# Tuning a minibinder against a four helix bundle protein

The target is a four helix bundle protein from the Microgenomates group.

Target sequence: MDQEGRNIHERIFRFALLVLRFVRLIPQTIENKVIIHQLAKSVTSIGANSQEADGSESKKDFIHKFLIARKEAKETNYWIRLVCAHNCKNLELVNQGKKLFDEGEELVKIISAIVKNTRRTQ

Starting binder: DLPTKADYDRIRAQIDRLAARYRGRGNPRIDAIIDRAERTLDDARDEADPEVLAAHLFDLNVYADRILREAALADD

Predicted complex (target, then binder):
Amino acid sequence: MDQEGRNIHERIFRFALLVLRFVRLIPQTIENKVIIHQLAKSVTSIGANSQEADGSESKKDFIHKFLIARKEAKETNYWIRLVCAHNCKNLELVNQGKKLFDEGEELVKIISAIVKNTRRTQ
Amino acid sequence: DLPTKADYDRIRAQIDRLAARYRGRGNPRIDAIIDRAERTLDDARDEADPEVLAAHLFDLNVYADRILREAALADD
């Protein structure tokens, strides 16, 4: 996990910044405010858990922290999809949400690969 | 500006063209994305609720973009 492992933390950080900016495009209706809160919480948790994994002293704890980060990424992707569908007339929101959803799905794949590779090494 | 059957027909045609061009060329990642896209097309075909249709069309546009990106990476 040399070069690509270093790149995953940078990708997660950039993703979080982009999603937090995306949140500002979401209309401030009652139902959207629920999604905004959940989205900001889940996306910031991805990095919090992946950074804690780098401080792990055991393989088991490292894997556990990355599995939490993956769960938060999947949740983030769900909220992006939901808010875009609910606000489908907002073309700027939907276009940006599409790009972020695709990146979030890539993060899930990368984290899954990190976990798989960590389980294989002794 | 809610999605319509015409919006569905356009993305269906795009997915069909991408599948004709890229399926079965030895790239299992592309084949898997096309399979997901085709299942989503089936789910969306007769969807009457425009917001549920919008969710399907969102997914389909992501899949189309991803097929093109994977194909571009494979062109080396």

Every structure and outcome here is a computer prediction, with nothing measured in the lab.

## Round 1: F58V

The swap trades Phe58, on the binder's third helix, for a smaller, branched valine. The starting design has no reliable placement on the target, so we cannot say what the ring touches. Computed binding goes down. The variant's placement is just as uncertain, leaving no contacts to explain the drop.

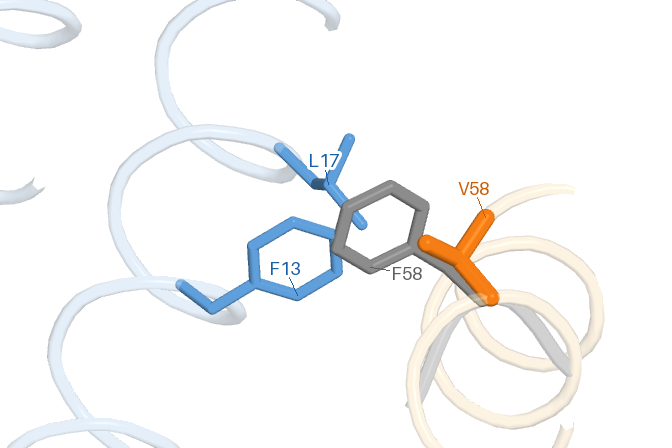
F58V near target Phe13 and Leu17, with the old binder overlaid on the new pose (old side chain gray, new orange, target residues blue). Each close-up shows one of several predicted models, with close polar atoms joined by dashes; a bond that most other predictions lack is treated as absent in the text.

## Round 2: A54W

Binder Ala54, a turn earlier on helix 3 and without known partners, becomes a bulky tryptophan. Predicted binding is weaker. The binder still finds no definite position, and the alanine stays.

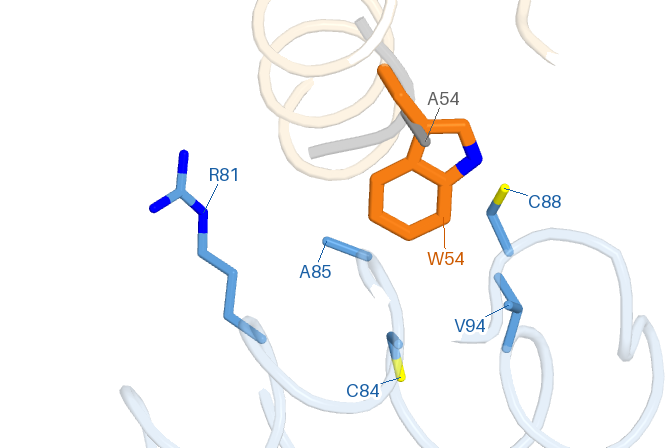
A54W beside target Arg81, Cys84, Ala85, Cys88 and Val94.

## Round 3: F58D

Binder Phe58, its contacts still undefined, now becomes a negatively charged aspartate. This variant is predicted to bind more weakly. There is no trustworthy pose to inspect, but two losses here hint that the large hydrophobic ring is useful.

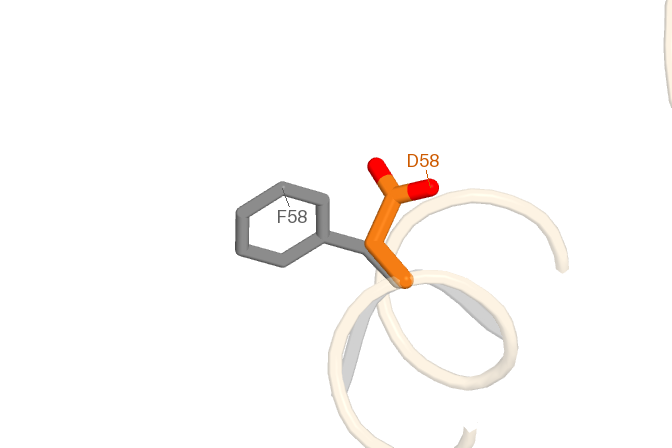
F58D, with the old binder overlaid on the new pose and no target residue near enough to draw.

## Round 4: A55Y

Tyrosine replaces binder Ala55, another helix 3 residue with no assignable contacts. Predicted binding is reduced. The large ring may crowd the target, though without a settled pose that is a guess.

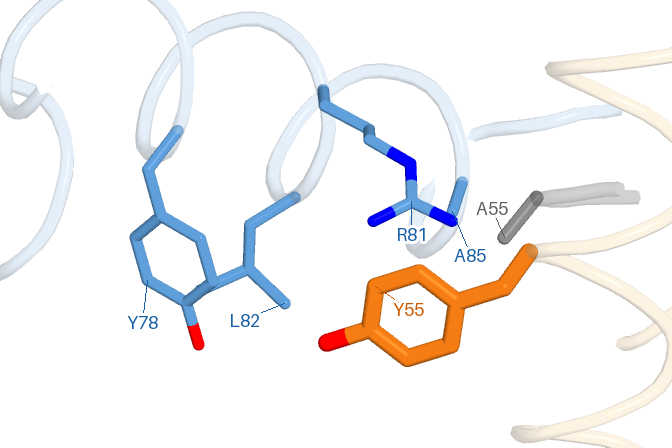
A55Y with target Tyr78, Arg81, Leu82 and Ala85.

## Round 5: E51T

Binder Glu51, early in helix 3 and with no established partner, becomes a short, neutral threonine. Predicted binding is essentially unchanged. The placement remains unresolved, and the starting design is still the parent sequence.

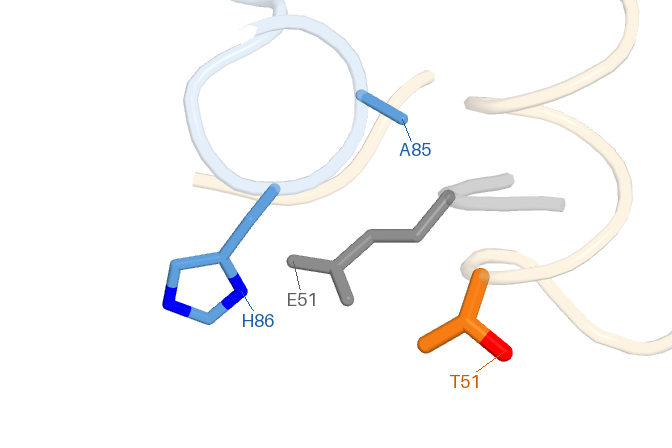
E51T next to target Ala85 and His86.

## Round 6: Y63R

On helix 3, binder Tyr63, whose contacts are likewise unknown, gives way to arginine. Computed binding goes up, and this becomes the parent sequence. The binder now has a defined pose, with Arg63 forming a salt bridge to target Glu105. That charge pair plausibly helps fix the helix in one register.

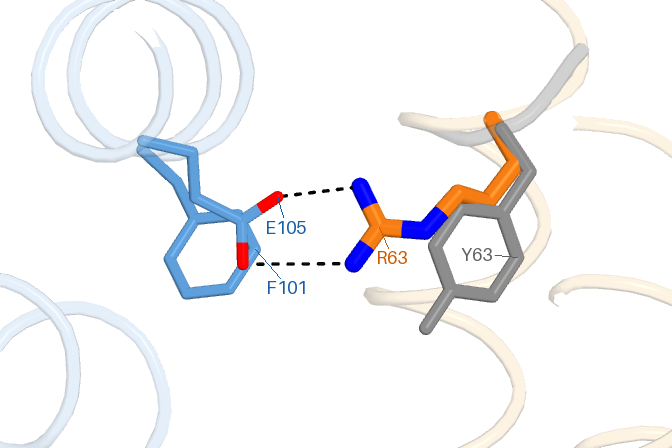
Y63R with target Phe101 and Glu105.

## Round 7: L2A

Leu2, in the binder's N-terminal loop, rests against target Lys89 and is trimmed to alanine. Predicted binding is stronger, so the swap is kept. Ala2 only grazes that lysine, and binder Asp65 loses its salt bridge to target Lys98. These lost contacts do not explain the gain.

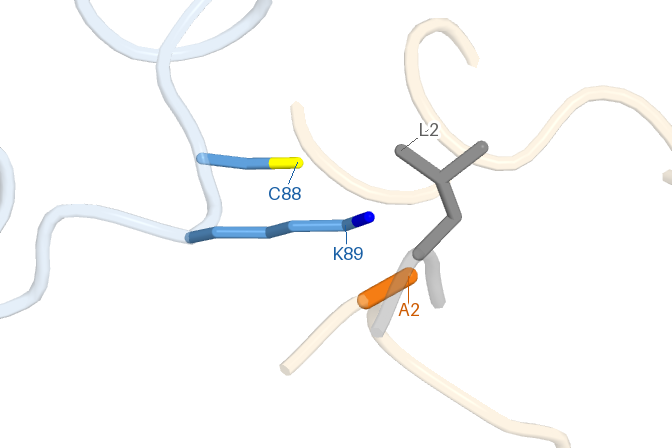
L2A near target Cys88 and Lys89.

## Round 8: D59L

Binder Asp59 on helix 3 lies against target Arg81 and forms a salt bridge with it. With leucine in its place, computed binding goes down sharply. The binder no longer has a reliable pose, which suggests that this parent sequence depends on the charge pair.

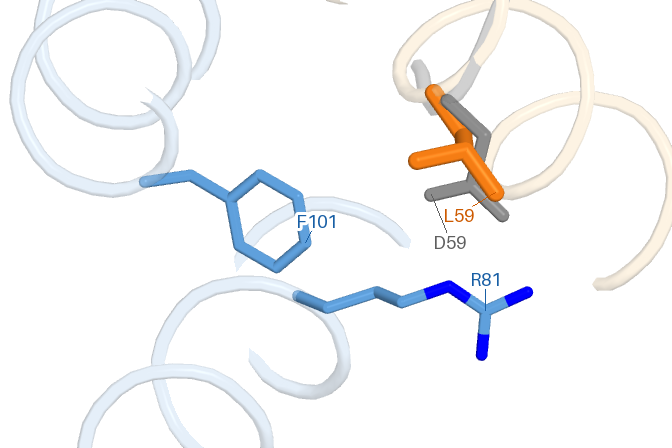
D59L overlaid on the earlier pose, with target Arg81 and Phe101.

## Round 9: A55G

Binder Ala55, now lightly touching target Arg81 and Ala85, is cut back to glycine. Predicted binding is improved, and the swap joins the parent sequence. The Gly55 backbone hydrogen bonds to target Arg81, while binder Ala54 settles on target Ala85 and binder Phe58 on target Val94. Binder Asp59 gives up its packing and salt bridge with Arg81. Glycine usually costs helix stability, but removing the methyl probably lets this stretch sit closer.

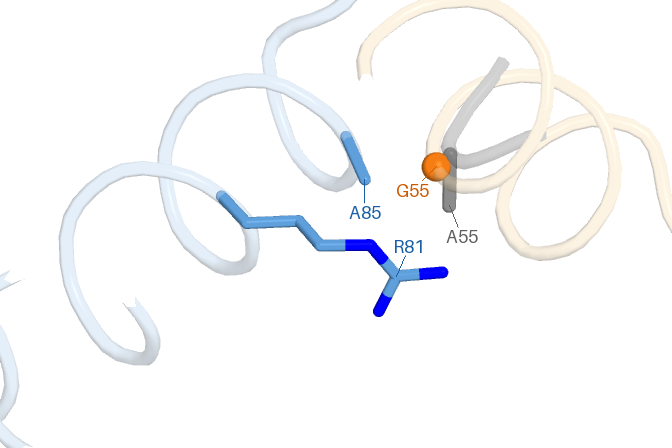
A55G opposite target Arg81 and Ala85.

## Round 10: F58V

Valine is tried again at binder Phe58, which now nestles among target Arg81, Cys84, Val94, Gly97, Lys98 and Phe101. Predicted binding is far weaker, and the placement becomes uncertain. Target Gly97, having no side chain, probably leaves a hollow that a phenyl ring fills and valine cannot.

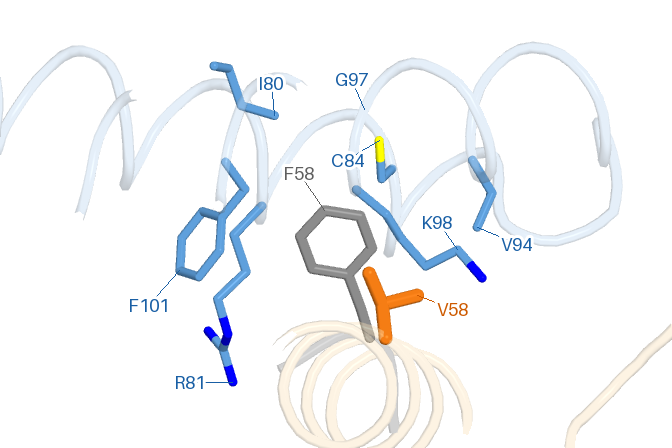
F58V overlaid on the earlier pose, amid target Ile80, Arg81, Cys84, Val94, Gly97, Lys98 and Phe101.

## Round 11: P3R

Binder Pro3, a loop residue that brushes target Cys88, becomes arginine. Computed binding goes down. Arg3 finds no lasting partner. Binder Asp59 and Asp65 regain their salt bridges, but the Gly55 hydrogen bond goes, as do the links from binder Arg36 to target Glu105 and from binder Phe58 to target Val94. Proline's rigidity may help keep the binder seated.

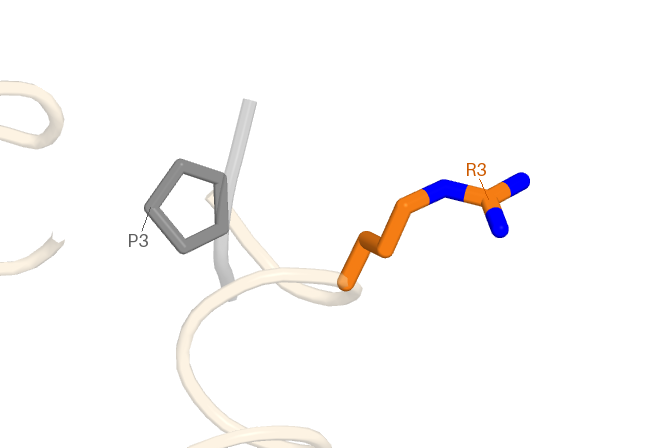
P3R, with the old binder overlaid on the new pose and no target residue in drawing range.

## Round 12: R66D

Binder Arg66 on helix 3 bridges target Asp102 and Glu106, and aspartate reverses its charge. The variant is predicted to bind much more weakly. Asp66 pairs with target Lys109 but sits close to the negative Glu106, which also loses its bridge to binder Arg29. Trading attraction for repulsion at this acidic patch is the likely cost.

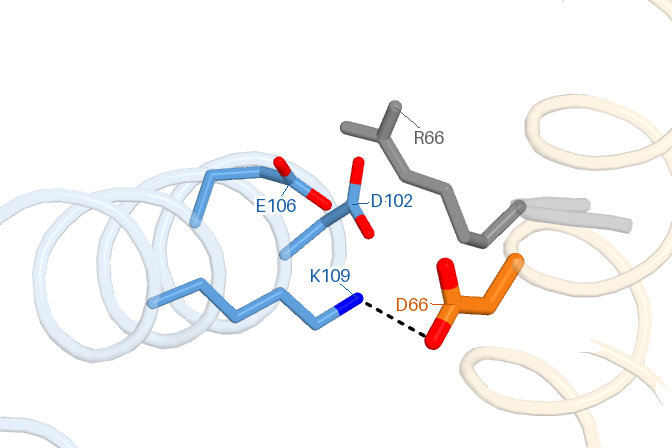
R66D facing target Asp102, Glu106 and Lys109.

## Round 13: A48G + R63Y

Ala48, in a binder loop with no consistent target contact, becomes glycine, while binder Arg63, paired with target Glu105, reverts to tyrosine. Predicted binding is reduced. Neither new residue holds on to the target, and binder Arg29 and Arg36 lose their salt bridges as Asp59 and Asp65 regain theirs. Round 6 points to the reversion as the likelier cause.

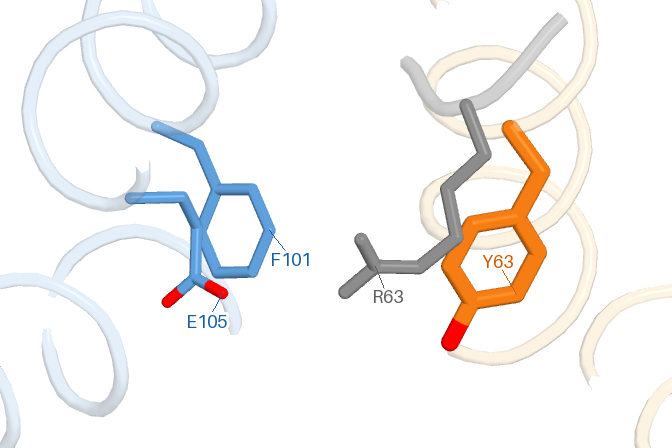
The R63Y swap, with target Phe101 and Glu105.

## Round 14: A54K

Binder Ala54 now tucks against target Ala85 and Cys88, and the swap puts a long, charged lysine there. Computed binding falls steeply. No dependable pose remains, probably because this snug, largely nonpolar spot has little room for lysine.

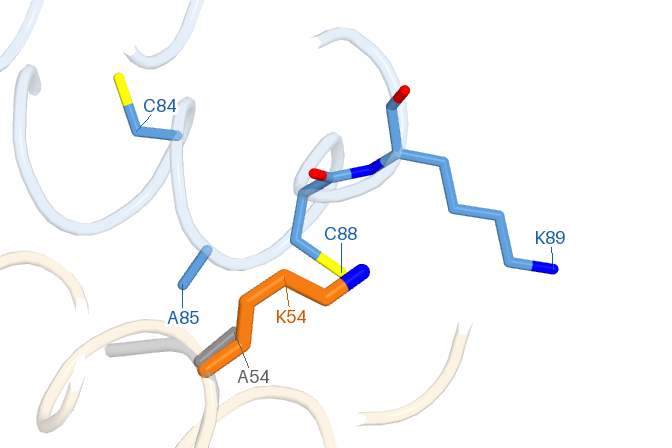
A54K overlaid on the earlier pose, with target Cys84, Ala85, Cys88 and Lys89.

## Round 15: A54I

The same binder alanine, against target Ala85 and Cys88, becomes a hydrophobic isoleucine. Predicted binding is again far weaker, with no clear placement. Since tryptophan, lysine and isoleucine all lose to alanine, size looks like the shared problem.

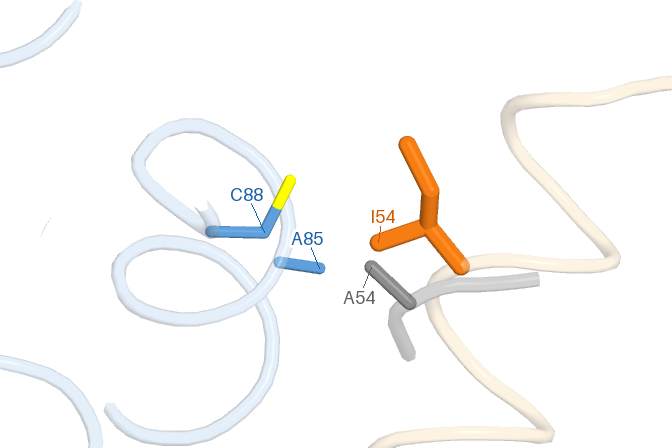
A54I beside target Ala85 and Cys88.

## Round 16: R66H

Histidine replaces binder Arg66, the partner of target Asp102 and Glu106. Predicted binding is greatly reduced. His66 scarcely reaches Asp102, and binder Arg29 again loses its bridge to Glu106. Histidine is shorter and mostly neutral, so together with round 12 this suggests a need for reach and positive charge.

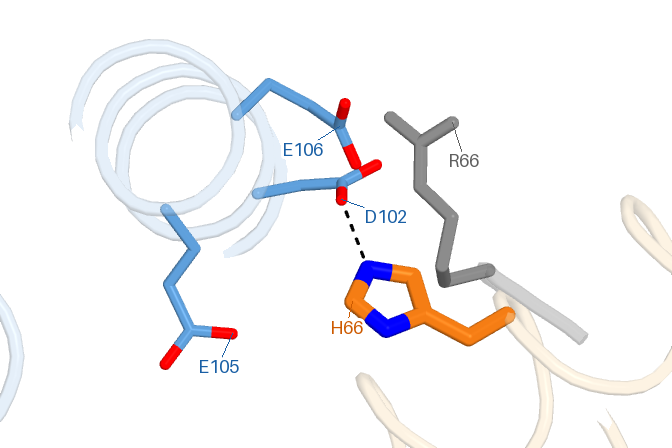
R66H with target Asp102, Glu105 and Glu106.

## Round 17: D59L + N61D

On helix 3, binder Asp59, now only skimming target Arg81 and Phe101, becomes leucine, and binder Asn61, in light contact with target Lys98, becomes aspartate. The design is predicted to bind more tightly, and both swaps enter the parent sequence.

Leu59 packs against Arg81 and Phe101, and Asp61 lies along Lys98 in a salt bridge. Binder Glu51 gains contact with target Ala85, while binder Arg29 and Phe58 let go of target Glu106 and Val94, respectively. Neither swap can take the credit alone. Unlike in round 8, Gly55 is present and Asp59 has no salt bridge to lose, which may make leucine acceptable; Asp61 may also compensate.

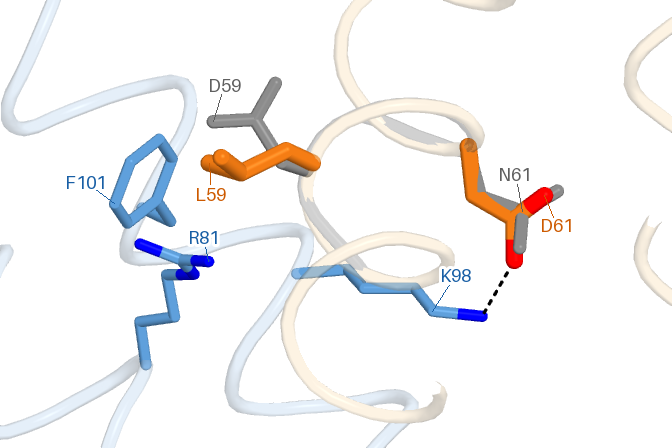
D59L + N61D with target Arg81, Lys98 and Phe101.

## Round 18: A48G

Binder Ala48, still without a steady target partner in its loop, becomes glycine on its own. Computed binding stays about level, and the swap is not kept. Gly48 makes no lasting contact either, which supports blaming R63Y for the loss in round 13.

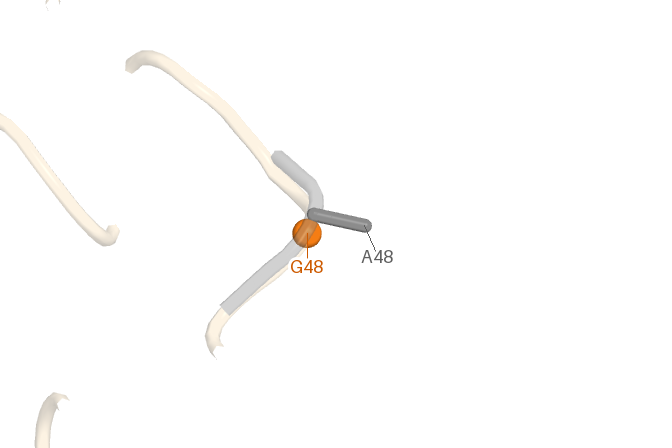
A48G, with no target residue close enough to show.

## Round 19: R36H + V62Q

Binder Arg36 on helix 2, bridging target Glu105 near the like-charged target Lys109, becomes histidine. Binder Val62 on helix 3, set against target Lys98, Phe101 and Asp102, becomes glutamine. Predicted binding is much weaker.

His36 has no stable contact, and Gln62 keeps only Phe101. Binder Arg63 and Arg66 lose their bridges to Glu105 and Asp102, respectively, though binder Arg69 gains one to target Glu106. The lost charge, the polar residue in a packed position, or both could be responsible.

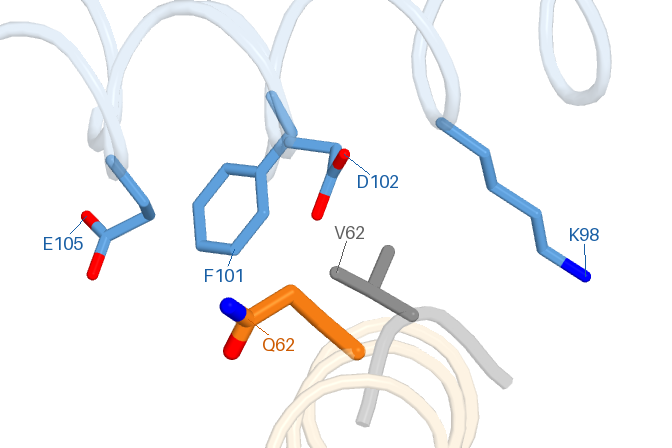
The V62Q swap, with target Lys98, Phe101, Asp102 and Glu105.

## The final design and what the target wants

The best design comes from round 17 and carries L2A + A55G + D59L + N61D + Y63R. Its predicted binding is far stronger than the starting design's, and its interface is modelled with confidence.

Final binder: DAPTKADYDRIRAQIDRLAARYRGRGNPRIDAIIDRAERTLDDARDEADPEVLAGHLFLLDVRADRILREAALADD

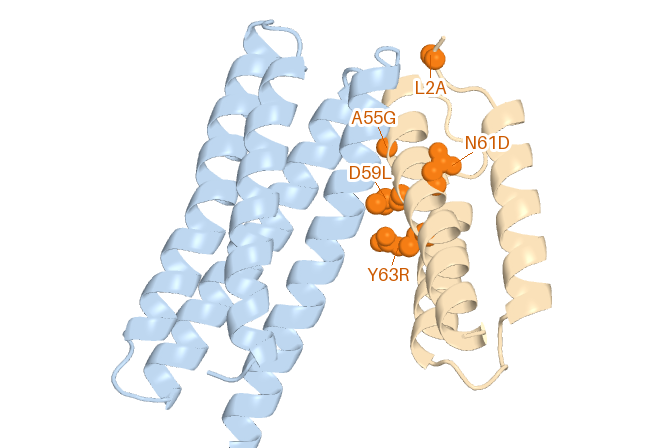
The whole final complex, with the target pale blue, the binder pale orange and side chains that differ from the start as orange spheres.

The predictions favor a binder that lays helix 3 along the target with a hydrophobic center. Binder Phe58 supplies a large ring among target Arg81, Cys84, Gly97, Lys98 and Phe101, flanked by binder Leu59 and Val62. Beside it they favor very small binder residues: Ala54 against target Ala85 and Cys88, and Gly55 offering its backbone to target Arg81. Binder Pro3 on target Cys88 and binder Glu51 on target Ala85 and His86 complete that end.

Beyond the center, they favor complementary charges. Binder Arg36 and Arg63 meet target Glu105, binder Arg66 spans target Asp102 and Glu106, and binder Arg69 also reaches Asp102. Binder Asp61 answers target Lys98.

The changes to avoid in the binder are bulk at 54 or 55, a small side chain at 58, arginine at 3, and giving up arginine at 63 or 66. Leucine at 59 is conditional, since it is favored here only alongside Gly55 and Asp61.